# Stepwise changes to a nanobody against a thioredoxin domain-containing protein

The target was a thioredoxin domain-containing protein from Flavobacteriales.

Target sequence: MKFFKVIIVASLFLFQLNAAQEKADIELNKALAEAKTQKKNVLLVFHASWCGWCKLMEKNMNLPETKPIFDKKFVTTYIDVQERGEKKKLENPGGQELMNTYKGENAGLPFWLILNPKGEVLADSFDSKGENLGSPATPEEVSSFLAKLEKSSKMNKEELQIIQKVFVKKDK

Starting nanobody, numbered sequentially along the chain: QLQLVESGGGLVQAGGSMRLSCAASRNFGLLIYGWHRQAPGKQRELVAKIFFDVTKYADSVKGRFTISRDNTKNTVYLQMNSLKVEDTAVYYCAAHSFSSGITYWGQGTQVTVSS

Predicted starting complex, target first:
């Protein structure tokens, strides 16, 4: 009984020590390869566990009426950044430098890009004034988001109207 | 280990043009490629860097130098136009892994701009 308990505890401890987030370059490369195979683009989203707007954006993209629209056009991948304290272990190694490379260092979260399968930038979450749309919520923010989606993914008007209805918040 | 080999350096007259090449021995993940230079008695400085289609240039070379990448040849180029005597330096190719923080360096190629 004691020997069996020691083995179980040691096994669990070793498993926890090996549970690390995948490197950001590996996650990005996997998403680009999948997008190439499926003839889609990549929706790359930088987020953090404390980020309420990040959770809202993810929810809005994963509703029964929106998820098929996004999945048809995108391989969506998340890179965890800017965690605090003990939650630093949630970060994808290299994620913050990748975000900085895309000029998102001071953008806030969520920060996102649309990439073609060659890794070239088709759109990002900055508006024409250089402000981060984040999780688009105002009519103006959502209008900008829809324009970027249409240009990068060729979503039709019906698809864009569903997305608009889901993302726009009246009491924001 | 990733190997970087520069070529294309040499002697050129001021106002002239030159293209440097950096051949990578293999595709080693998603790397930030760049060119640095070191003039005699000065510190090594960034000239340009590229990640996919995203570029950044030192102010001293903007509008004159262009960094580019050919993924089919694992090669990075620095096109240098309107060269000045102050561009004289050893030019080093670099590849930086943002996941590990490691930077790989070439051995350098001399560029000499004569008046």
């Amino acid at each position: 009984m004691k020997f069996f308990k020691v083995i179980i505890v040691a096994s669990l401890f070793l498993f926890q020590l090996n549970a690390a987030q995948e490197k950001a370059d590996i996650e990005l490369n996997k998403a680009l390869a999948e997008a190439k195979t499926q003839k889609k683009n990549v929706l790359l989203v930088f987020h953090a566990s404390w980020c309420g707007w990040c959770k809202l954006m993810e929810k809005n993209m994963n509703l029964p009426e929106t998820k098929p629209i996004f999945d048809k056009k995108f391989v969506t991948t998340y890179i965890d950044v800017q965690e605090r304290g003990e939650k630093k272990k949630l970060e994808n190694p290299g994620g913050q430098e990748l975000m900085n490379t895309y000029k998102g260092e001071n953008a806030g979260l969520p920060f996102w890009l649309i990439l073609n399968p060659k890794g070239e930038v088709l759109a990002d979450s900055f508006d024409s004034k250089g402000e981060n749309l984040g999780s688009p919520a105002t009519p103006e923010e959502v209008s900008s988001f829809l324009a970027k989606l249409e240009k990068s993914s060729k979503m039709n008007k019906e698809e864009l109207q569903i997305i608009q209805k889901v993302f726009v918040k009246k009491d924001k | 280990q990733l190997q970087l080999v520069e070529s294309g350096g040499g002697l050129v007259q001021a106002g002239g043009s030159m293209r440097l090449s950096c051949a990578a021995s293999r595709n080693f993940g998603l790397l930030i490629y760049g060119w640095h230079r070191q003039a005699p008695g000065k510190q090594r400085e960034l000239v340009a860097k590229i990640f996919f289609d995203v570029t950044k240039y030192a102010d001293s070379v903007k509008g004159r130098f262009t960094i580019s990448r050919d993924n089919t040849k694992n090669t990075v180029y620095l096109q240098m136009n309107s060269l000045k005597v102050e561009d004289t330096a050893v030019y080093y190719c670099a590849a930086h892994s943002f996941s590990s923080g490691i930077t790989y360096w070439g051995q350098g190629t001399q560029v000499t701009v004569s008046s």

All structures and all gains or losses in binding were computed, and none was checked by experiment.

## Design 1: D53F

The prediction for D53F, in CDR2 of the binder, was a large loss of binding relative to the starting design. Asp53 had rested against target Glu120 and hydrogen-bonded to the backbone of target Val121. With phenylalanine there, the binder could not be placed reliably. The ring cannot form that bond and may also have been too bulky for this target loop. The change was dropped.

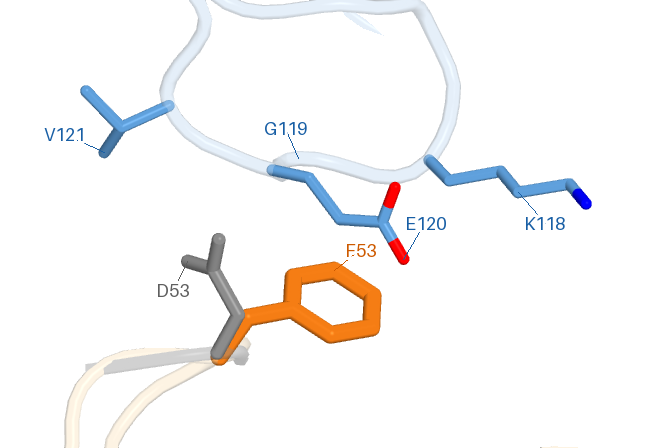
D53F laid onto the earlier design's pose, with the old side chain gray, the new one orange and target residues Lys118 to Val121 blue. The close-ups each come from a single predicted structure, whose polar contacts are dashed; a bond that most other predictions lack is treated as absent in the text.

## Design 2: F51V

With F51V, also in CDR2, modelled binding was far looser than in the starting design. Binder Phe51 had nestled among Leu28, Leu98, Thr101 and Tyr102, a largely hydrophobic patch on the target's helices. The variant yielded no dependable complex, plausibly because valine, although nonpolar, is too short to span that patch. Phe51 was retained.

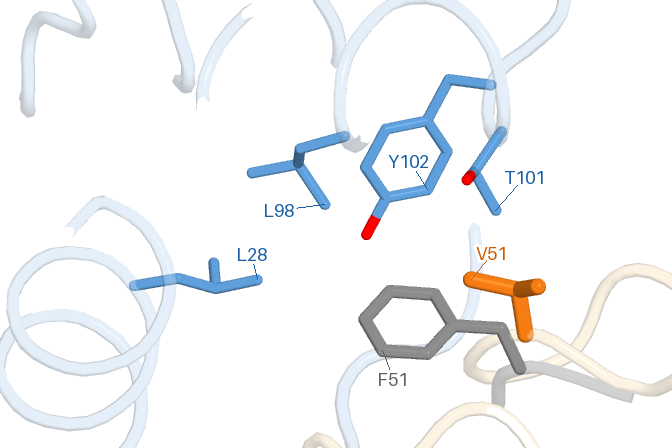
F51V superimposed on the earlier pose, with target Leu28, Leu98, Thr101 and Tyr102.

## Design 3: F52L

Once F52L was introduced into CDR2, the nanobody was predicted to bind much more tightly than the starting design. Phe52 had touched target Leu32, Lys118 and Gly119, whereas Leu52 touched only Gly119. The contacts alone did not explain the gain, though a smaller side chain may have let CDR2 settle more comfortably against the target loop. This became the best design so far, and F52L was carried forward.

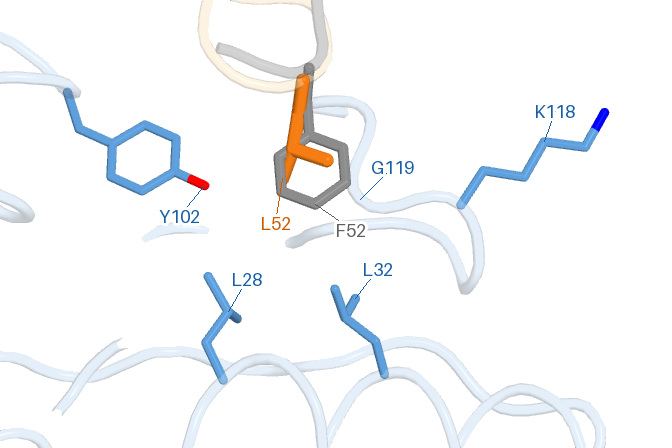
F52L beside target Leu28, Leu32, Tyr102, Lys118 and Gly119.

## Design 4: S99Q

The S99Q variant, altered in CDR3, was expected to lose much of the affinity of the best design so far. Binder Ser99 had lain against target Lys23 and hydrogen-bonded to target Asp25. With glutamine, the binder's position became uncertain. Glutamine can also form hydrogen bonds, but its polar group sits farther from the backbone and may have overshot the partner. Serine stayed.

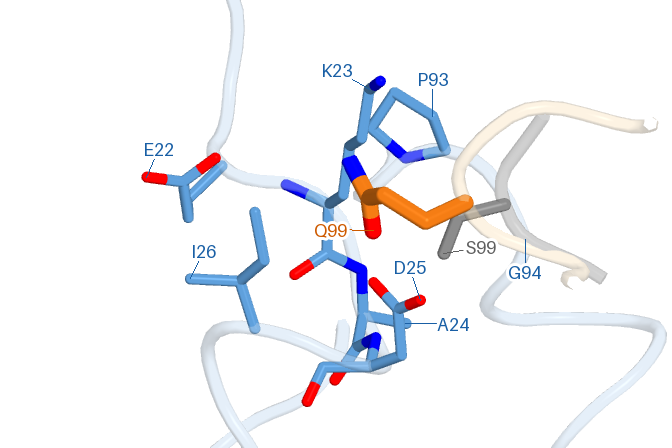
S99Q overlaid on the earlier pose, near target Lys23, Ala24, Asp25 and Pro93.

## Design 5: F51I

After F51I, the binder showed a large drop in computed affinity relative to the best design so far. No trustworthy arrangement replaced the packing of Phe51 against target Leu28, Leu98, Thr101 and Tyr102. Isoleucine is larger than valine and strongly hydrophobic, so the result suggested that this patch needed the breadth of a ring as well as nonpolar character. The change was discarded.

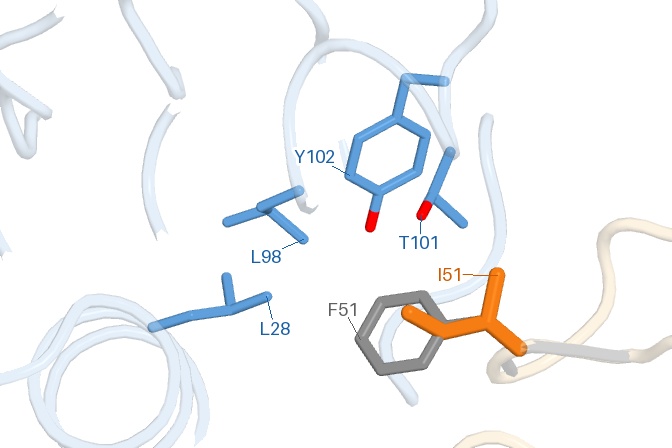
F51I placed on the earlier pose, among target Leu28, Leu98, Thr101 and Tyr102.

## Design 6: S99F

For S99F, the computed outcome was a large loss of binding against the best design so far. The change removed the binder hydroxyl that had bonded to target Asp25, beside Lys23, and no reliable complex emerged. A bulky nonpolar ring probably suited these close, polar surroundings poorly, and it was not adopted.

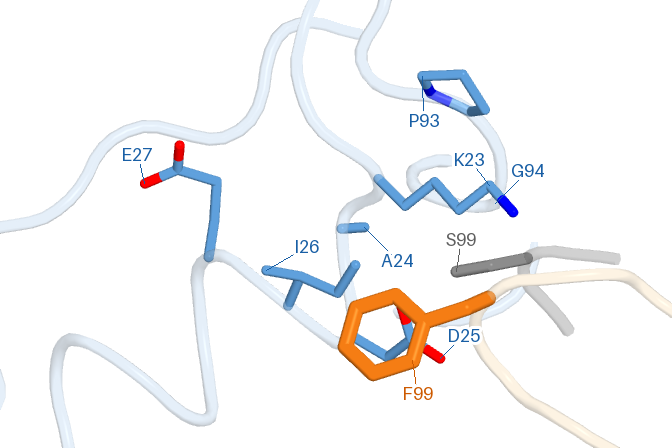
S99F set onto the earlier pose, with target Lys23 to Glu27, Pro93 and Gly94.

## Design 7: F98R

F98R, in CDR3, gave a binder modelled as far looser than the best design so far. Phe98 had lain across target Gly94, Glu97 and Leu98, where a loop leads into a helix. The arginine variant had no well-defined placement. Although arginine could in principle pair with target Glu97, the site appeared to prefer a flat, uncharged surface. Phe98 was kept.

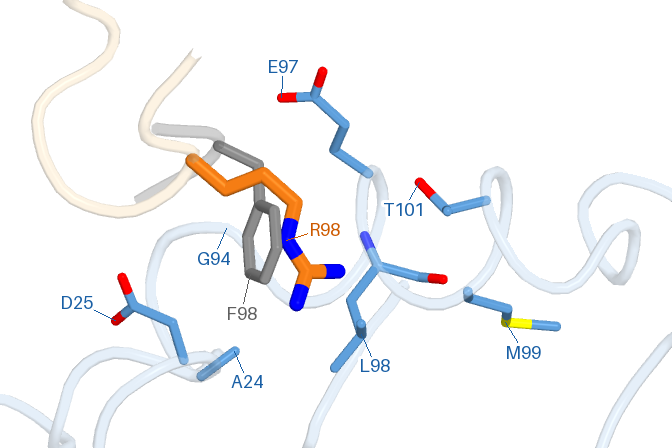
F98R laid over the earlier pose, near target Ala24, Asp25, Gly94, Glu97 and Leu98.

## Design 8: K56D

Once K56D was made in CDR2, predicted binding became tighter than in the best design so far. Neither Lys56 nor Asp56 touched the target consistently, but the backbone of neighbouring binder Thr55 gained a hydrogen bond to target Lys103. Swapping a positive charge for a negative one may have eased repulsion and let that lysine approach. The best design so far now carried F52L+K56D.

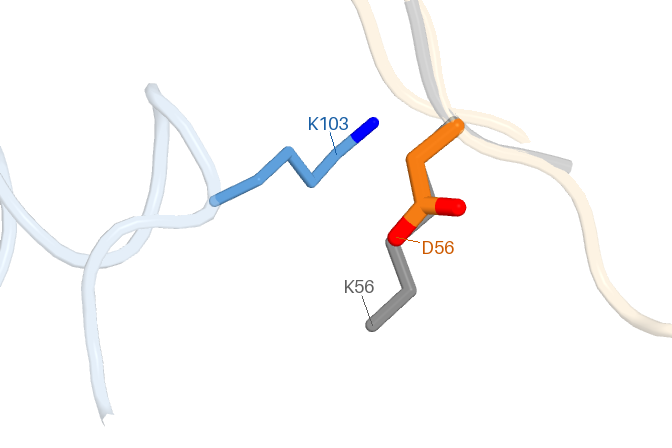
K56D shown with target Lys103.

## Design 9: S99M

The S99M variant was predicted to lose affinity sharply compared with F52L+K56D. In that design, binder Ser99 sat against target Lys23 and Asp25 and hydrogen-bonded to the Asp25 side chain and the backbones of Asp25 and Pro93. With methionine, no convincing complex was found, presumably because the longer chain, lacking a hydroxyl, could not maintain this network. The change was set aside.

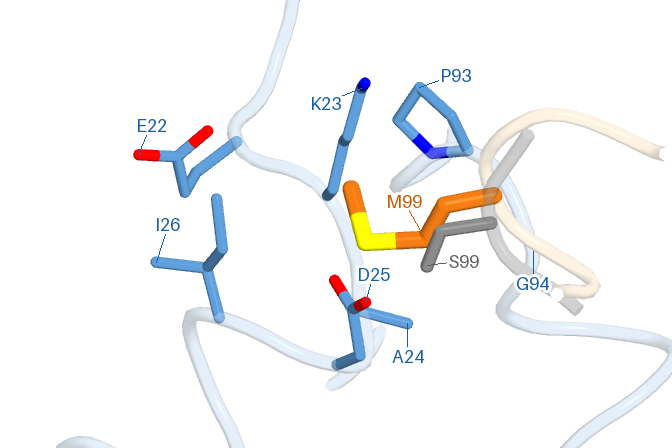
S99M superimposed on the earlier pose, with target Glu22 to Ile26, Pro93 and Gly94.

## Design 10: F51A

After F51A, modelled affinity fell far below that of the best design so far. Alanine removed the whole ring that had bridged target Leu28, Leu98, Thr101 and Tyr102, and the binder could no longer be positioned with confidence. As with valine and isoleucine, the likely cause was an underfilled hydrophobic patch. Phe51 remained.

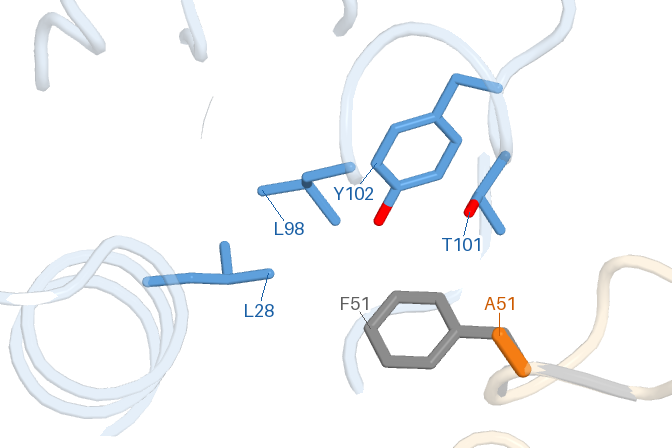
F51A overlaid on the earlier pose, facing target Leu28, Leu98, Thr101 and Tyr102.

## Design 11: F98Y

The binding prediction for F98Y was a large loss relative to the best design so far. Binder Phe98 had contacted target Ala24, Asp25, Gly94, Glu97 and Leu98, whereas the tyrosine variant's placement was doubtful. Tyrosine differs only by a hydroxyl, which suggested that the site had little room for an extra atom or no partner for a buried polar group. The change was rejected.

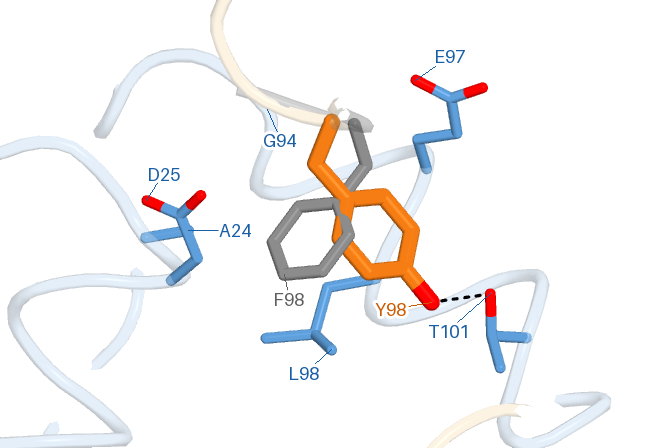
F98Y among target Ala24, Asp25, Gly94, Glu97, Leu98 and Thr101.

## Design 12: L52I

With L52I, the binder was computed to be tighter than the best design so far. Leu52 had met only target Gly119, while Ile52 kept that contact and also reached Glu120. The two side chains are the same size, so branching closer to the backbone probably matched the target loop better. F52L was thus superseded, and the best design so far carried F52I+K56D relative to the start.

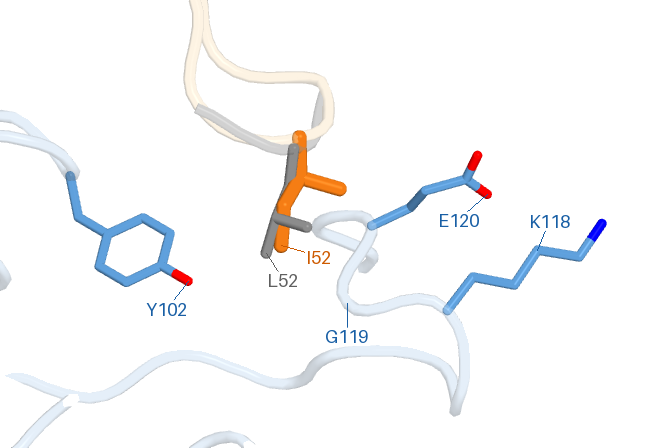
L52I beside target Tyr102, Lys118, Gly119 and Glu120.

## Design 13: S99M

Once S99M was introduced, this time into F52I+K56D, the nanobody became a much weaker predicted binder. Ser99 had hydrogen-bonded to the target's Asp25 side chain and to the backbones of Ala24, Asp25 and Pro93. Met99 leaned on target Lys23 and Pro93 but made none of these bonds, and binder Phe98 lost contact with target Ala24. Nonpolar contact apparently could not replace the polar network, and the change was not kept.

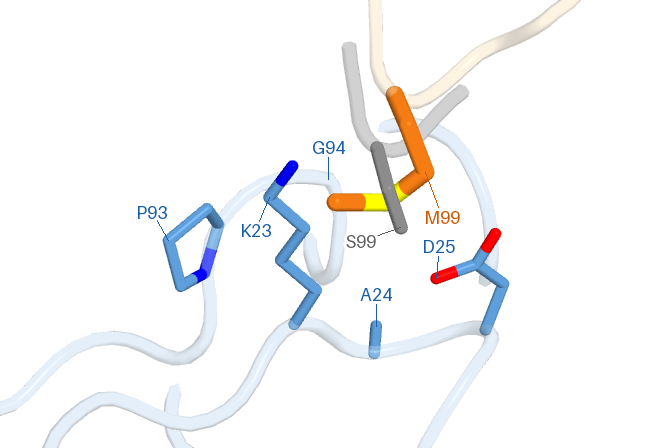
S99M with target Lys23, Ala24, Asp25, Pro93 and Gly94.

## Design 14: I32V

The I32V variant, altered in CDR1, was expected to lose affinity relative to the best design so far. Binder Ile32 had pressed against target Thr101, which the shorter valine only grazed. In CDR3, Phe98 lost contact with target Ala24, and Ser99 lost both its packing against target Asp25 and its bond to that residue's backbone. Isoleucine may therefore have helped seat CDR3, and it was retained.

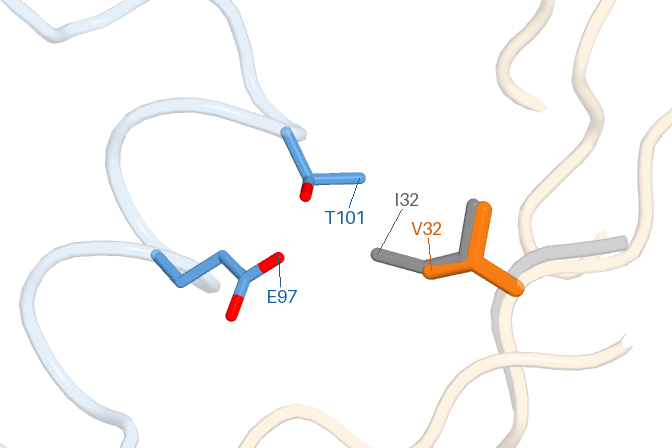
I32V next to target Glu97 and Thr101.

## Design 15: S99N

After S99N, the binder showed a large predicted loss of affinity relative to the best design so far. Asn99 touched target Lys23 and bonded to it through its own backbone, but the serine's bonds to target Ala24, Asp25 and Pro93 were gone. Binder Phe98 also parted from target Ala24 and Gly94. Even a modestly larger polar residue seemed to displace the loop, so Ser99 stayed.

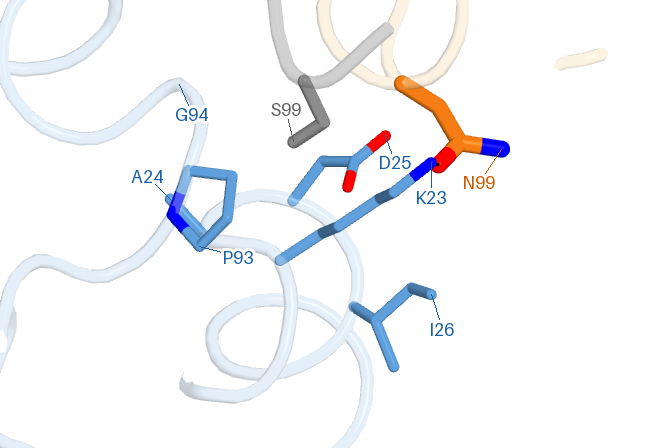
S99N near target Lys23 to Ile26, Pro93 and Gly94.

## Design 16: D53A

The computed result for D53A was a large loss of binding against the best design so far. Ala53 still touched target Glu120 but lacked the aspartate's bond to the Val121 backbone. Binder Ile52 lost contact with target Glu120, and the hydrogen bonds from binder Thr55 to target Lys103 and from binder Ser99 to the target Asp25 backbone disappeared. A new salt bridge between binder Asp56 and target Lys103 did not compensate. Asp53 appeared to hold CDR2 in register and was kept.

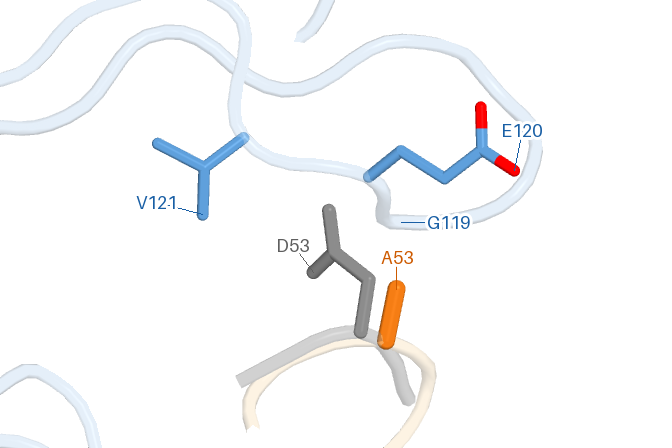
D53A facing target Gly119, Glu120 and Val121.

## Design 17: L30Y

L30Y, in CDR1, left modelled binding looser than in the best design so far. Binder Leu30 had fitted against Asp25, Leu28 and Asn29 on a target helix. Tyr30 kept Asn29 and reached target Leu32 but gave up Asp25 and Leu28. The larger ring probably could not occupy the leucine's niche and lay farther along the helix instead. The change was dropped.

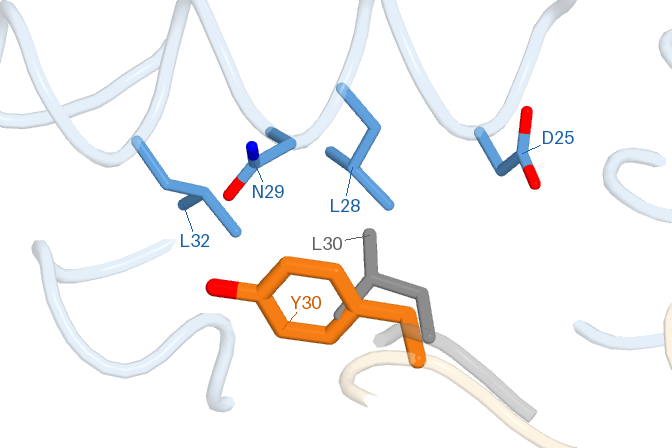
L30Y alongside target Asp25, Leu28, Asn29 and Leu32.

## Design 18: D53E

Once D53E was introduced, the nanobody was predicted to bind far more weakly than the best design so far. Like Asp53, Glu53 touched target Glu120 and hydrogen-bonded to the Val121 backbone, so the contacts did not account for the loss. The longer, more flexible side chain may have made the same bond at greater cost. Aspartate was retained.

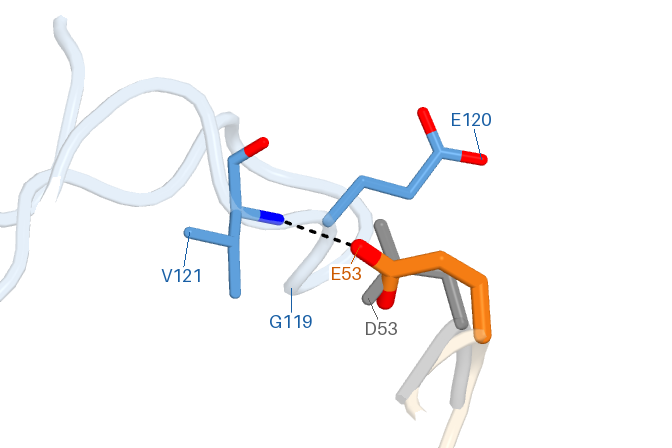
D53E with target Gly119, Glu120 and Val121.

## The final design: F52I+K56D

The best design overall was design 12, carrying F52I+K56D. It was predicted to bind far better than the starting nanobody, and its interface was modelled with confidence.

Final sequence: QLQLVESGGGLVQAGGSMRLSCAASRNFGLLIYGWHRQAPGKQRELVAKIFIDVTDYADSVKGRFTISRDNTKNTVYLQMNSLKVEDTAVYYCAAHSFSSGITYWGQGTQVTVSS

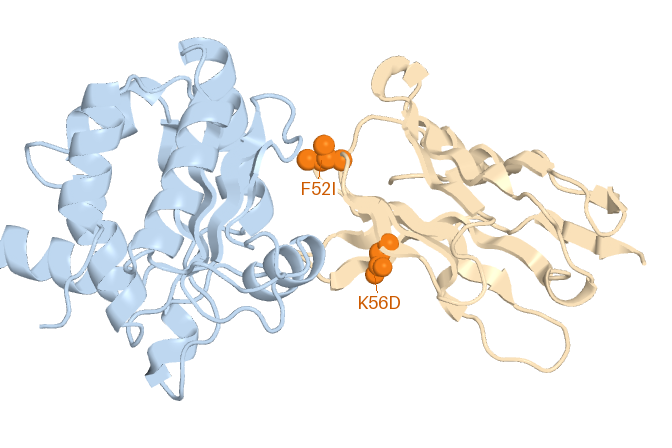
The whole final complex, with the target pale blue, the binder pale orange and the side chains changed by F52I+K56D as orange spheres.

Against this target, the predictions favored a nonpolar core flanked by short, precisely placed polar side chains. Binder Phe51 covered the patch formed by target Leu28, Leu98, Thr101 and Tyr102, and binder Phe98 lay between the target's Ala24 and Leu98 regions. Binder Leu30 and Ile32 added aliphatic contacts with the helices. On one flank, binder Ser99 bonded to target Ala24, Asp25 and Pro93, and on the other, binder Asp53 bonded to the target Val121 backbone. Binder Val54, Thr55 and His96 also made contacts but were never varied.

The predicted gains came from CDR2, where position 52 did best with a compact, branched isoleucine and position 56, near target Lys103, did better with aspartate than with lysine. The predictions disfavored smaller aliphatic residues at binder position 51, a positive charge or added hydroxyl at 98, every larger residue tried at 99 and every replacement tried at 53. Tyrosine at 30 and valine at 32 were also disfavored, though less severely. Chemical similarity offered little protection at the anchoring positions, since even F98Y and D53E brought large predicted losses.